# Tuning a nanobody against a TlpA-family protein

A protein surface that mixes carboxylates with hydrocarbon poses a chemical problem. Covering the hydrocarbon is favorable, but it can also strip water from neighboring charges, which then need partners of their own. A nanobody faces such a site on this target, a TlpA disulfide reductase family protein from Thermithiobacillus.

Target sequence: MRSKAIIWAPVIFLAGGLAGWFGHQAFQSPQPAPVSVMDSATDETSSVAPSVALPDLDGREVKLTDYKGKVLVVNLWASWCPPCQKETPEFVELQKELGGQGVQFVGIGVDEEEPIREFVARMGVNYPILLAGDQGDQILLDFGDTQGALPYTLVIDRSGKVRERHLGYYPQDELRQTLQGLIPEKA

Starting nanobody: QVQLQESGGGLVQAGGSLRLSCAASGHTFNIDRMGWFRQAPGKEREFVGAIKLKSGSTSYADSVKDRFTISRDNAKNTVYLEMNNLKPEDTAVYYCAARDSDDPQGYLLAKAGYWGQGTQVTVSS

All structures and outcomes here are computed predictions, with nothing measured at the bench. Residues are numbered sequentially along each chain, not by an antibody scheme.

At the start, the nanobody's first binding loop, CDR1, pairs Arg33 with target Asp137, while CDR2 meets target Asp134. CDR3 spreads across the target from Trp80 and Glu112 to Leu140 and Gly148. Each round alters the incumbent, the best design so far.

## Round 1: K52R+S57R

K52R+S57R, both in CDR2, gives a better predicted binder and becomes the incumbent. Where Lys52 packs against and forms a salt bridge with target Asp134, Arg52 bridges to both Asp134 and Glu112. Arg57 replaces serine's hydrogen bond to Asp134 with a salt bridge, and in the shifted pose binder Tyr107 rests against target Gly133. Arginine's broad, positive guanidinium group plausibly suits these clustered acids, though this round cannot divide the credit.

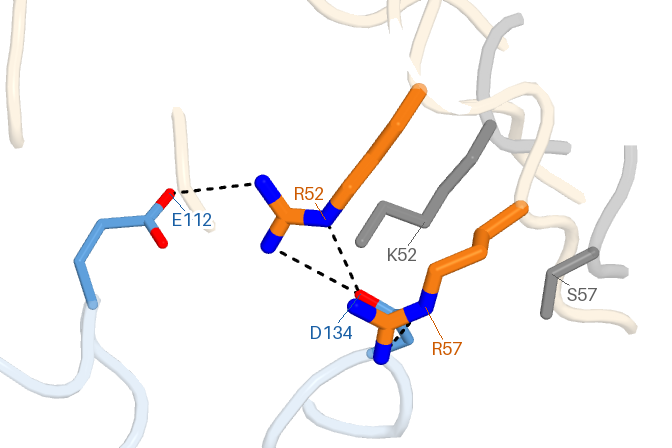
K52R+S57R beside target Glu112 and Asp134, with old side chains in gray, new ones in orange and target residues in blue. The close-ups each come from a single predicted structure, whose polar contacts are dashed; the text counts only contacts that most of the models share.

## Round 2: R57A+P104Y

With R57A+P104Y, computed binding drops steeply, and the incumbent stays. The variant cannot be placed reliably, so its contacts are unknown. Alanine cannot keep Arg57's salt bridge to target Asp134, and tyrosine replaces a rigid CDR3 proline that lies against target Trp80 and hydrogen-bonds to it through the backbone. Either change could be responsible.

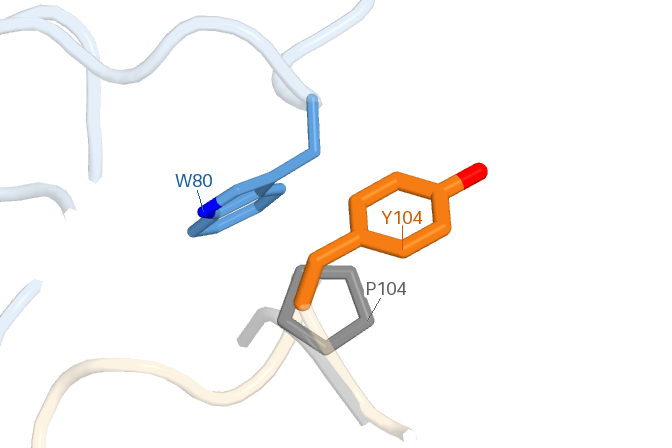
P104Y near target Trp80, with the variant laid onto the incumbent's pose.

## Round 3: L108T

L108T, in CDR3, is predicted to be very harmful and is dropped. Leu108 nestles among target Val110, Gly136, Asp137, Leu140 and Leu150, whereas the threonine variant has no trustworthy pose. A shorter, more polar side chain probably cannot fill this largely hydrophobic hollow.

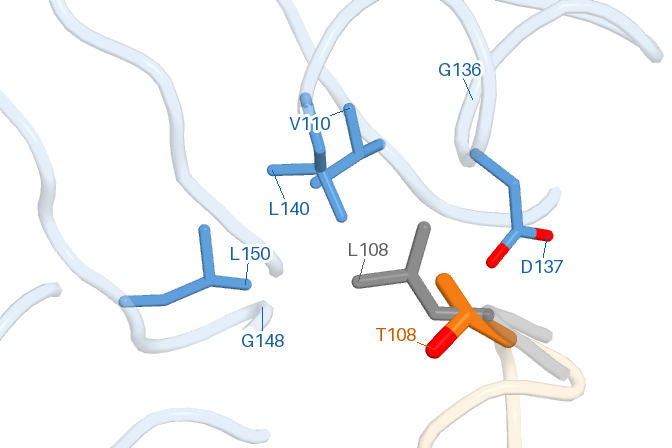
L108T overlaid on the incumbent's pose, among target Val110, Asp137, Leu140 and Leu150.

## Round 4: R52I

R52I is inferior by the score, so arginine remains. Isoleucine touches target Asp134 but cannot form Arg52's salt bridges to it and Glu112. As the pose moves, binder Ser59 and Tyr107 lose their packing against target Asp134 and Gly133, respectively. Hydrocarbon seems a poor substitute for charge here.

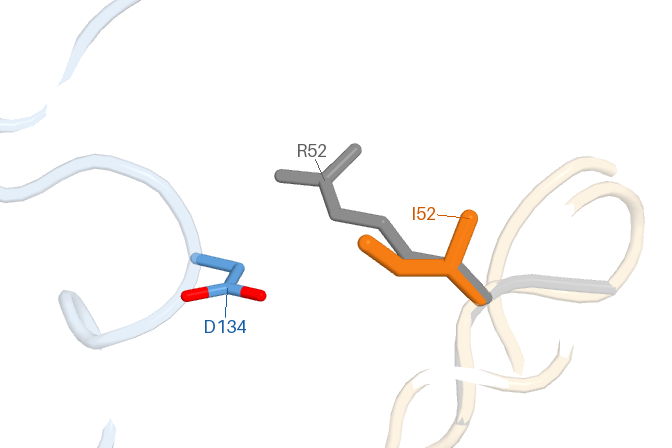
R52I beside target Asp134, with the old binder laid onto the new pose.

## Round 5: A110L

Computed binding goes up with A110L, a CDR3 change that is carried forward. Alanine offers only a backbone hydrogen bond to target Asp137. Leucine keeps it and also reaches target Leu140, Leu141, Gln147 and Gly148, probably burying surface that a methyl group leaves open.

The accompanying shift may help too. Binder Arg33 gains a hydrogen bond to the backbone of target Asp134, and binder Phe47 meets target Gln138. Binder Asp62 loses a backbone hydrogen bond to Gln138 but escapes the like charge of target Asp142.

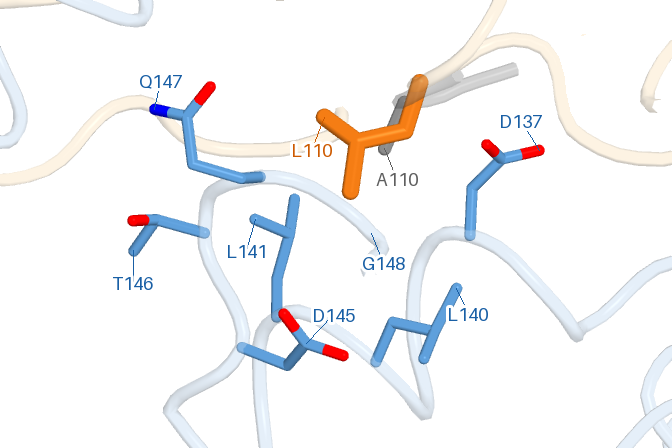
A110L among target Asp137, Leu140, Leu141, Gln147 and Gly148, with the old binder superimposed on the new pose.

## Round 6: R57Y

R57Y makes a much poorer predicted binder and is discarded. Tyrosine lies against target Asp134 without arginine's salt bridge. Binder Arg33 picks up a bridge to that acid in the altered pose, while binder Leu110 loses touch with target Leu141. The replacement ion pair apparently does not offset these losses.

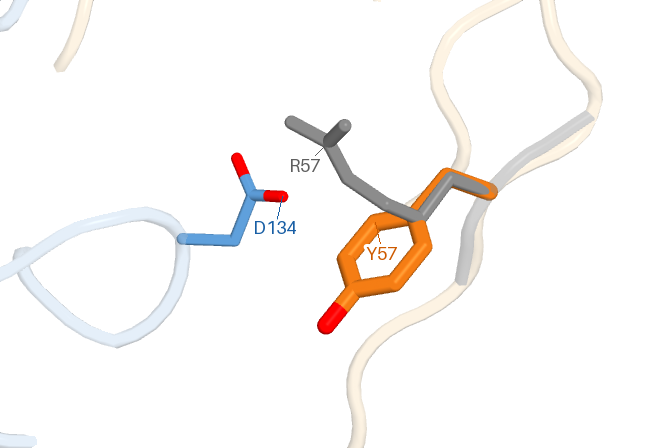
R57Y next to target Asp134, with the old binder placed on the new pose.

## Round 7: Y107T+L109R

By the model, Y107T+L109R is far less likely to bind, and neither CDR3 change is kept. In the incumbent, Tyr107 covers target Val110, Asp111 and Glu112 and hydrogen-bonds to the Gly133 backbone, while the backbone of binder Leu109 bonds to target Asp137. No dependable structure emerges for the variant, and the effects of removing the ring and adding a charge cannot be separated.

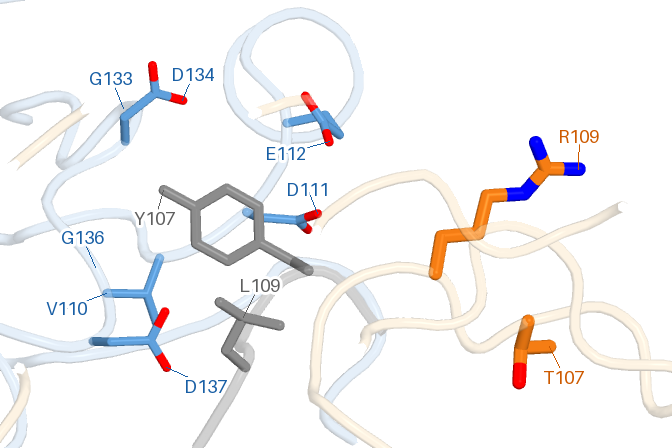
Y107T+L109R laid onto the incumbent's pose, near target Val110, Asp111, Glu112, Gly133 and Asp137.

## Round 8: S59A+L110Y

S59A+L110Y lowers computed binding, leaving the incumbent in place. In CDR2, Ala59 still touches target Asp134 but lacks serine's hydrogen bond to its backbone. Tyr110 keeps the backbone bond to target Asp137, yet trades target Leu140 and Leu141 for packing and a hydrogen bond at Thr146. Binder Asp62 returns to target Gln138 and the repelling Asp142, and binder Lys111 bonds to the backbone of target Gly148. New hydrogen bonds evidently do not guarantee a gain, though either change may carry the cost.

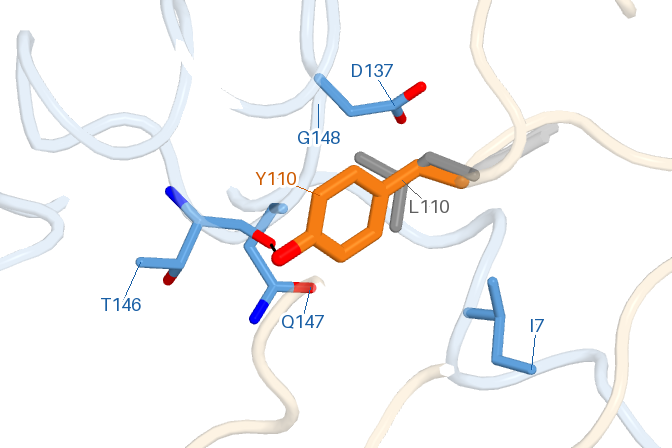
L110Y near target Asp137, Thr146, Gln147 and Gly148, with the old binder overlaid on the new pose.

## Round 9: R52Y

R52Y is far inferior by the score and is rejected. Arginine's salt bridges to target Glu112 and Asp134 give way to a ring that only grazes Asp134, and binder Arg33 loses its bond to that residue's backbone. As with isoleucine, the missing charge is a likely cause, perhaps compounded by an awkward shape.

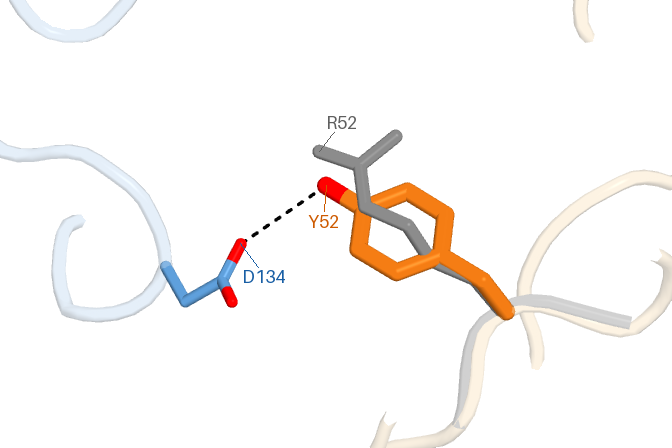
R52Y beside target Asp134, with the old binder set onto the new pose.

## Round 10: R57S+Y107K

R57S+Y107K is predicted to be harmful, so the incumbent holds. Ser57 offers target Asp134 a hydrogen bond in place of a salt bridge. Lys107 forms its own bridge to Asp134 and still touches target Glu112, but gives up tyrosine's contacts with target Val110, Asp111 and Gly133. Net charge is unchanged, which suggests that placement and packing matter too.

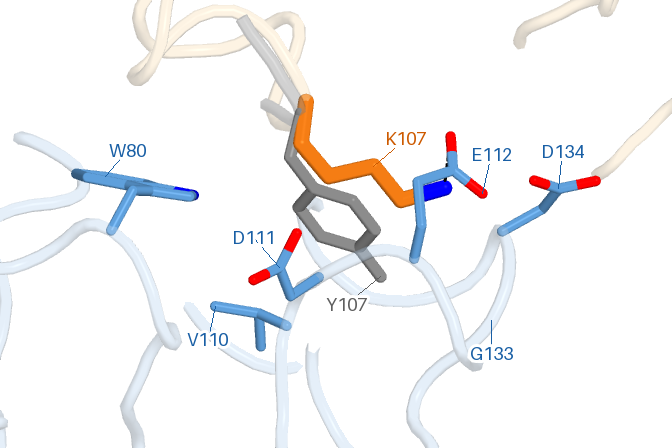
Y107K among target Val110, Asp111, Glu112, Gly133 and Asp134, with the old binder laid onto the new pose.

## Round 11: Q105E

Q105E leaves computed binding about level and is not adopted. Glutamate leans on target Trp80 just as glutamine does, despite a shift in pose. The side chains have similar shapes, and this CDR3 contact appears to tolerate the added charge.

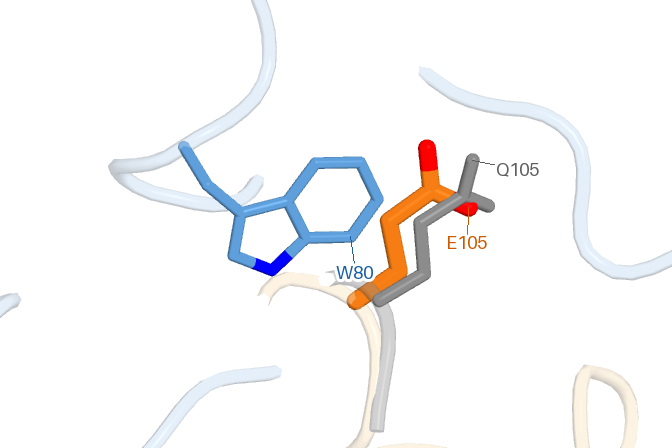
Q105E against target Trp80, with the old binder superimposed on the new pose.

## Round 12: L110H

L110H sends computed binding sharply down, and leucine is retained. Histidine keeps the backbone bond and adds hydrogen bonds to target Asp137 and the Gln147 backbone, but forfeits leucine's packing against target Leu140, Leu141, Gln147 and Gly148. Binder Asp62 again bonds to target Gln138 and approaches Asp142. Polar contacts seem unable to repay the loss of hydrophobic burial here.

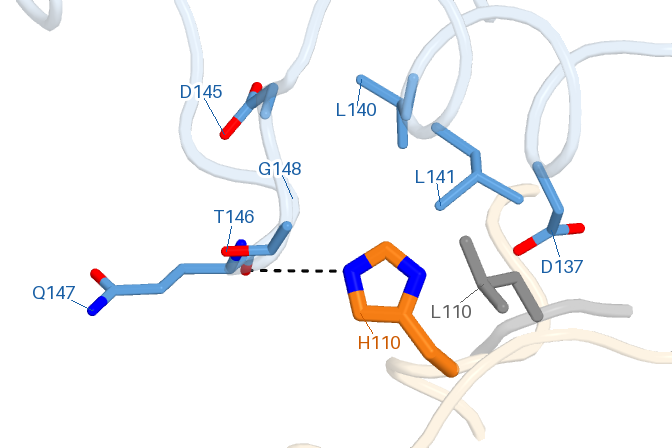
L110H among target Asp137, Leu140, Leu141, Gln147 and Gly148.

## Round 13: Y107I

Y107I is superior by the score and joins the incumbent. Isoleucine stays against target Asp111 and Glu112 but lacks tyrosine's contact with target Val110 and its bond to the Gly133 backbone. The shifted pose also breaks the salt bridge between binder Arg99 and target Glu112. These contacts, all losses, do not explain the gain.

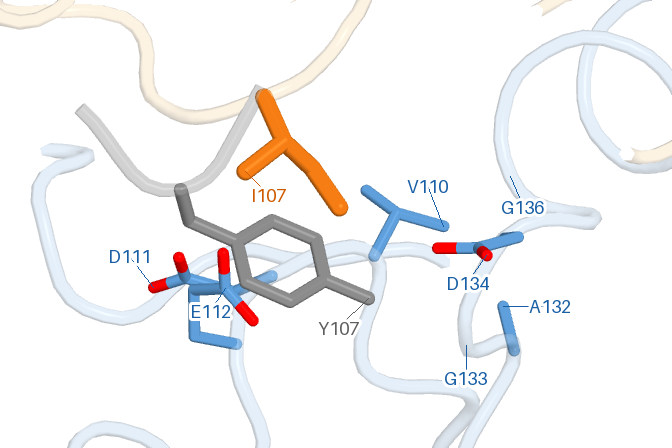
Y107I near target Val110, Asp111, Glu112 and Gly133.

## Round 14: I107N

I107N is predicted to be roughly neutral, so isoleucine stays. Asparagine keeps the contact with target Glu112 and lets go of Asp111. That a polar residue does about as well suggests this position does not depend on hydrophobicity.

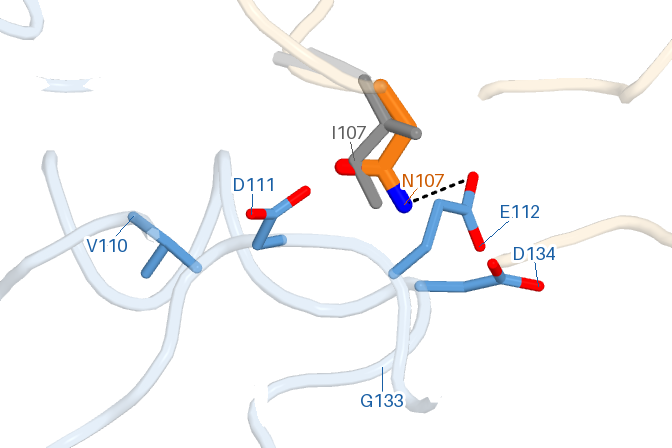
I107N beside target Val110, Asp111 and Glu112.

## Round 15: R52K+L108I

R52K+L108I yields a poorer predicted binder and is set aside. Lys52 merely brushes target Asp134, without arginine's bridges to it and Glu112. Ile108 keeps target Val110 and Leu140 and adds Leu150, but leaves Gly136 and Asp137. Binder Pro104 gains contact with target Trp80, while binder Leu110 slips off target Leu140. Both changes preserve chemical class, so geometry is the likely issue, though neither is tested alone.

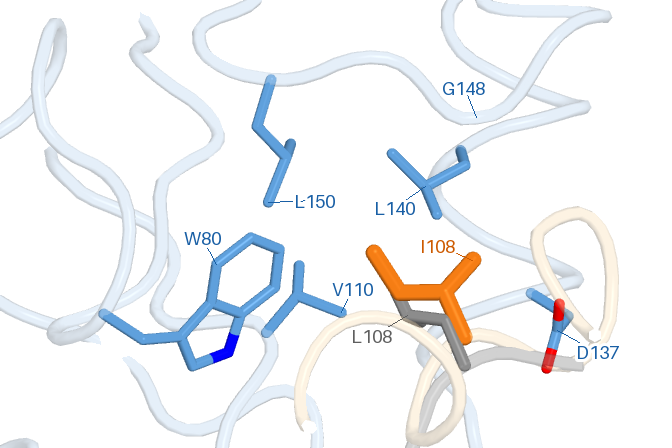
L108I among target Val110, Asp137, Leu140 and Leu150, with the old binder laid onto the new pose.

## The final design: K52R+S57R+Y107I+A110L

The best design is the incumbent from round 13, a far better predicted binder than the start, with a confidently modelled interface.

Final sequence: QVQLQESGGGLVQAGGSLRLSCAASGHTFNIDRMGWFRQAPGKEREFVGAIRLKSGRTSYADSVKDRFTISRDNAKNTVYLEMNNLKPEDTAVYYCAARDSDDPQGILLLKAGYWGQGTQVTVSS

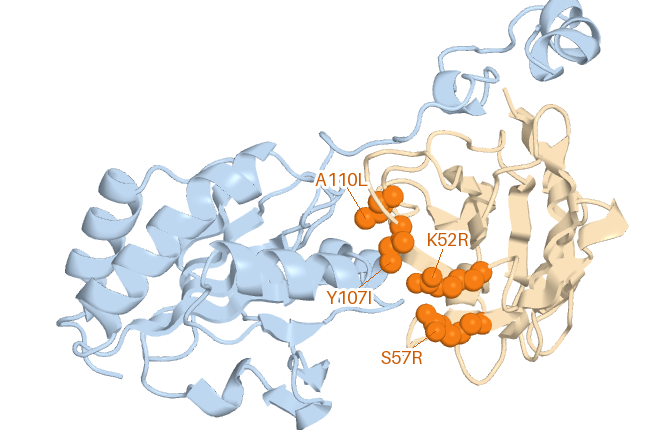
The whole final complex, with the target in pale blue, the binder in pale orange and side chains that differ from the start as orange spheres.

## What this target wants

The predictions favor arginine at binder positions 52 and 57, both pairing with target Asp134 and the former also reaching Glu112. They favor leucine at binder positions 108 and 110, covering the hydrophobic patch of target Val110, Leu140 and Leu141. Target Asp137 is held by binder Arg33 and the backbone of binder residues 109 and 110, an arrangement present at both start and finish.

Other binder positions look more tolerant: 105 accepts glutamine or glutamate, and 107 prefers isoleucine to tyrosine, with asparagine about as good as isoleucine. The predictions argue against trading the CDR2 arginines for neutral side chains, or the key leucines for polar ones, even when the replacement offers extra hydrogen bonds.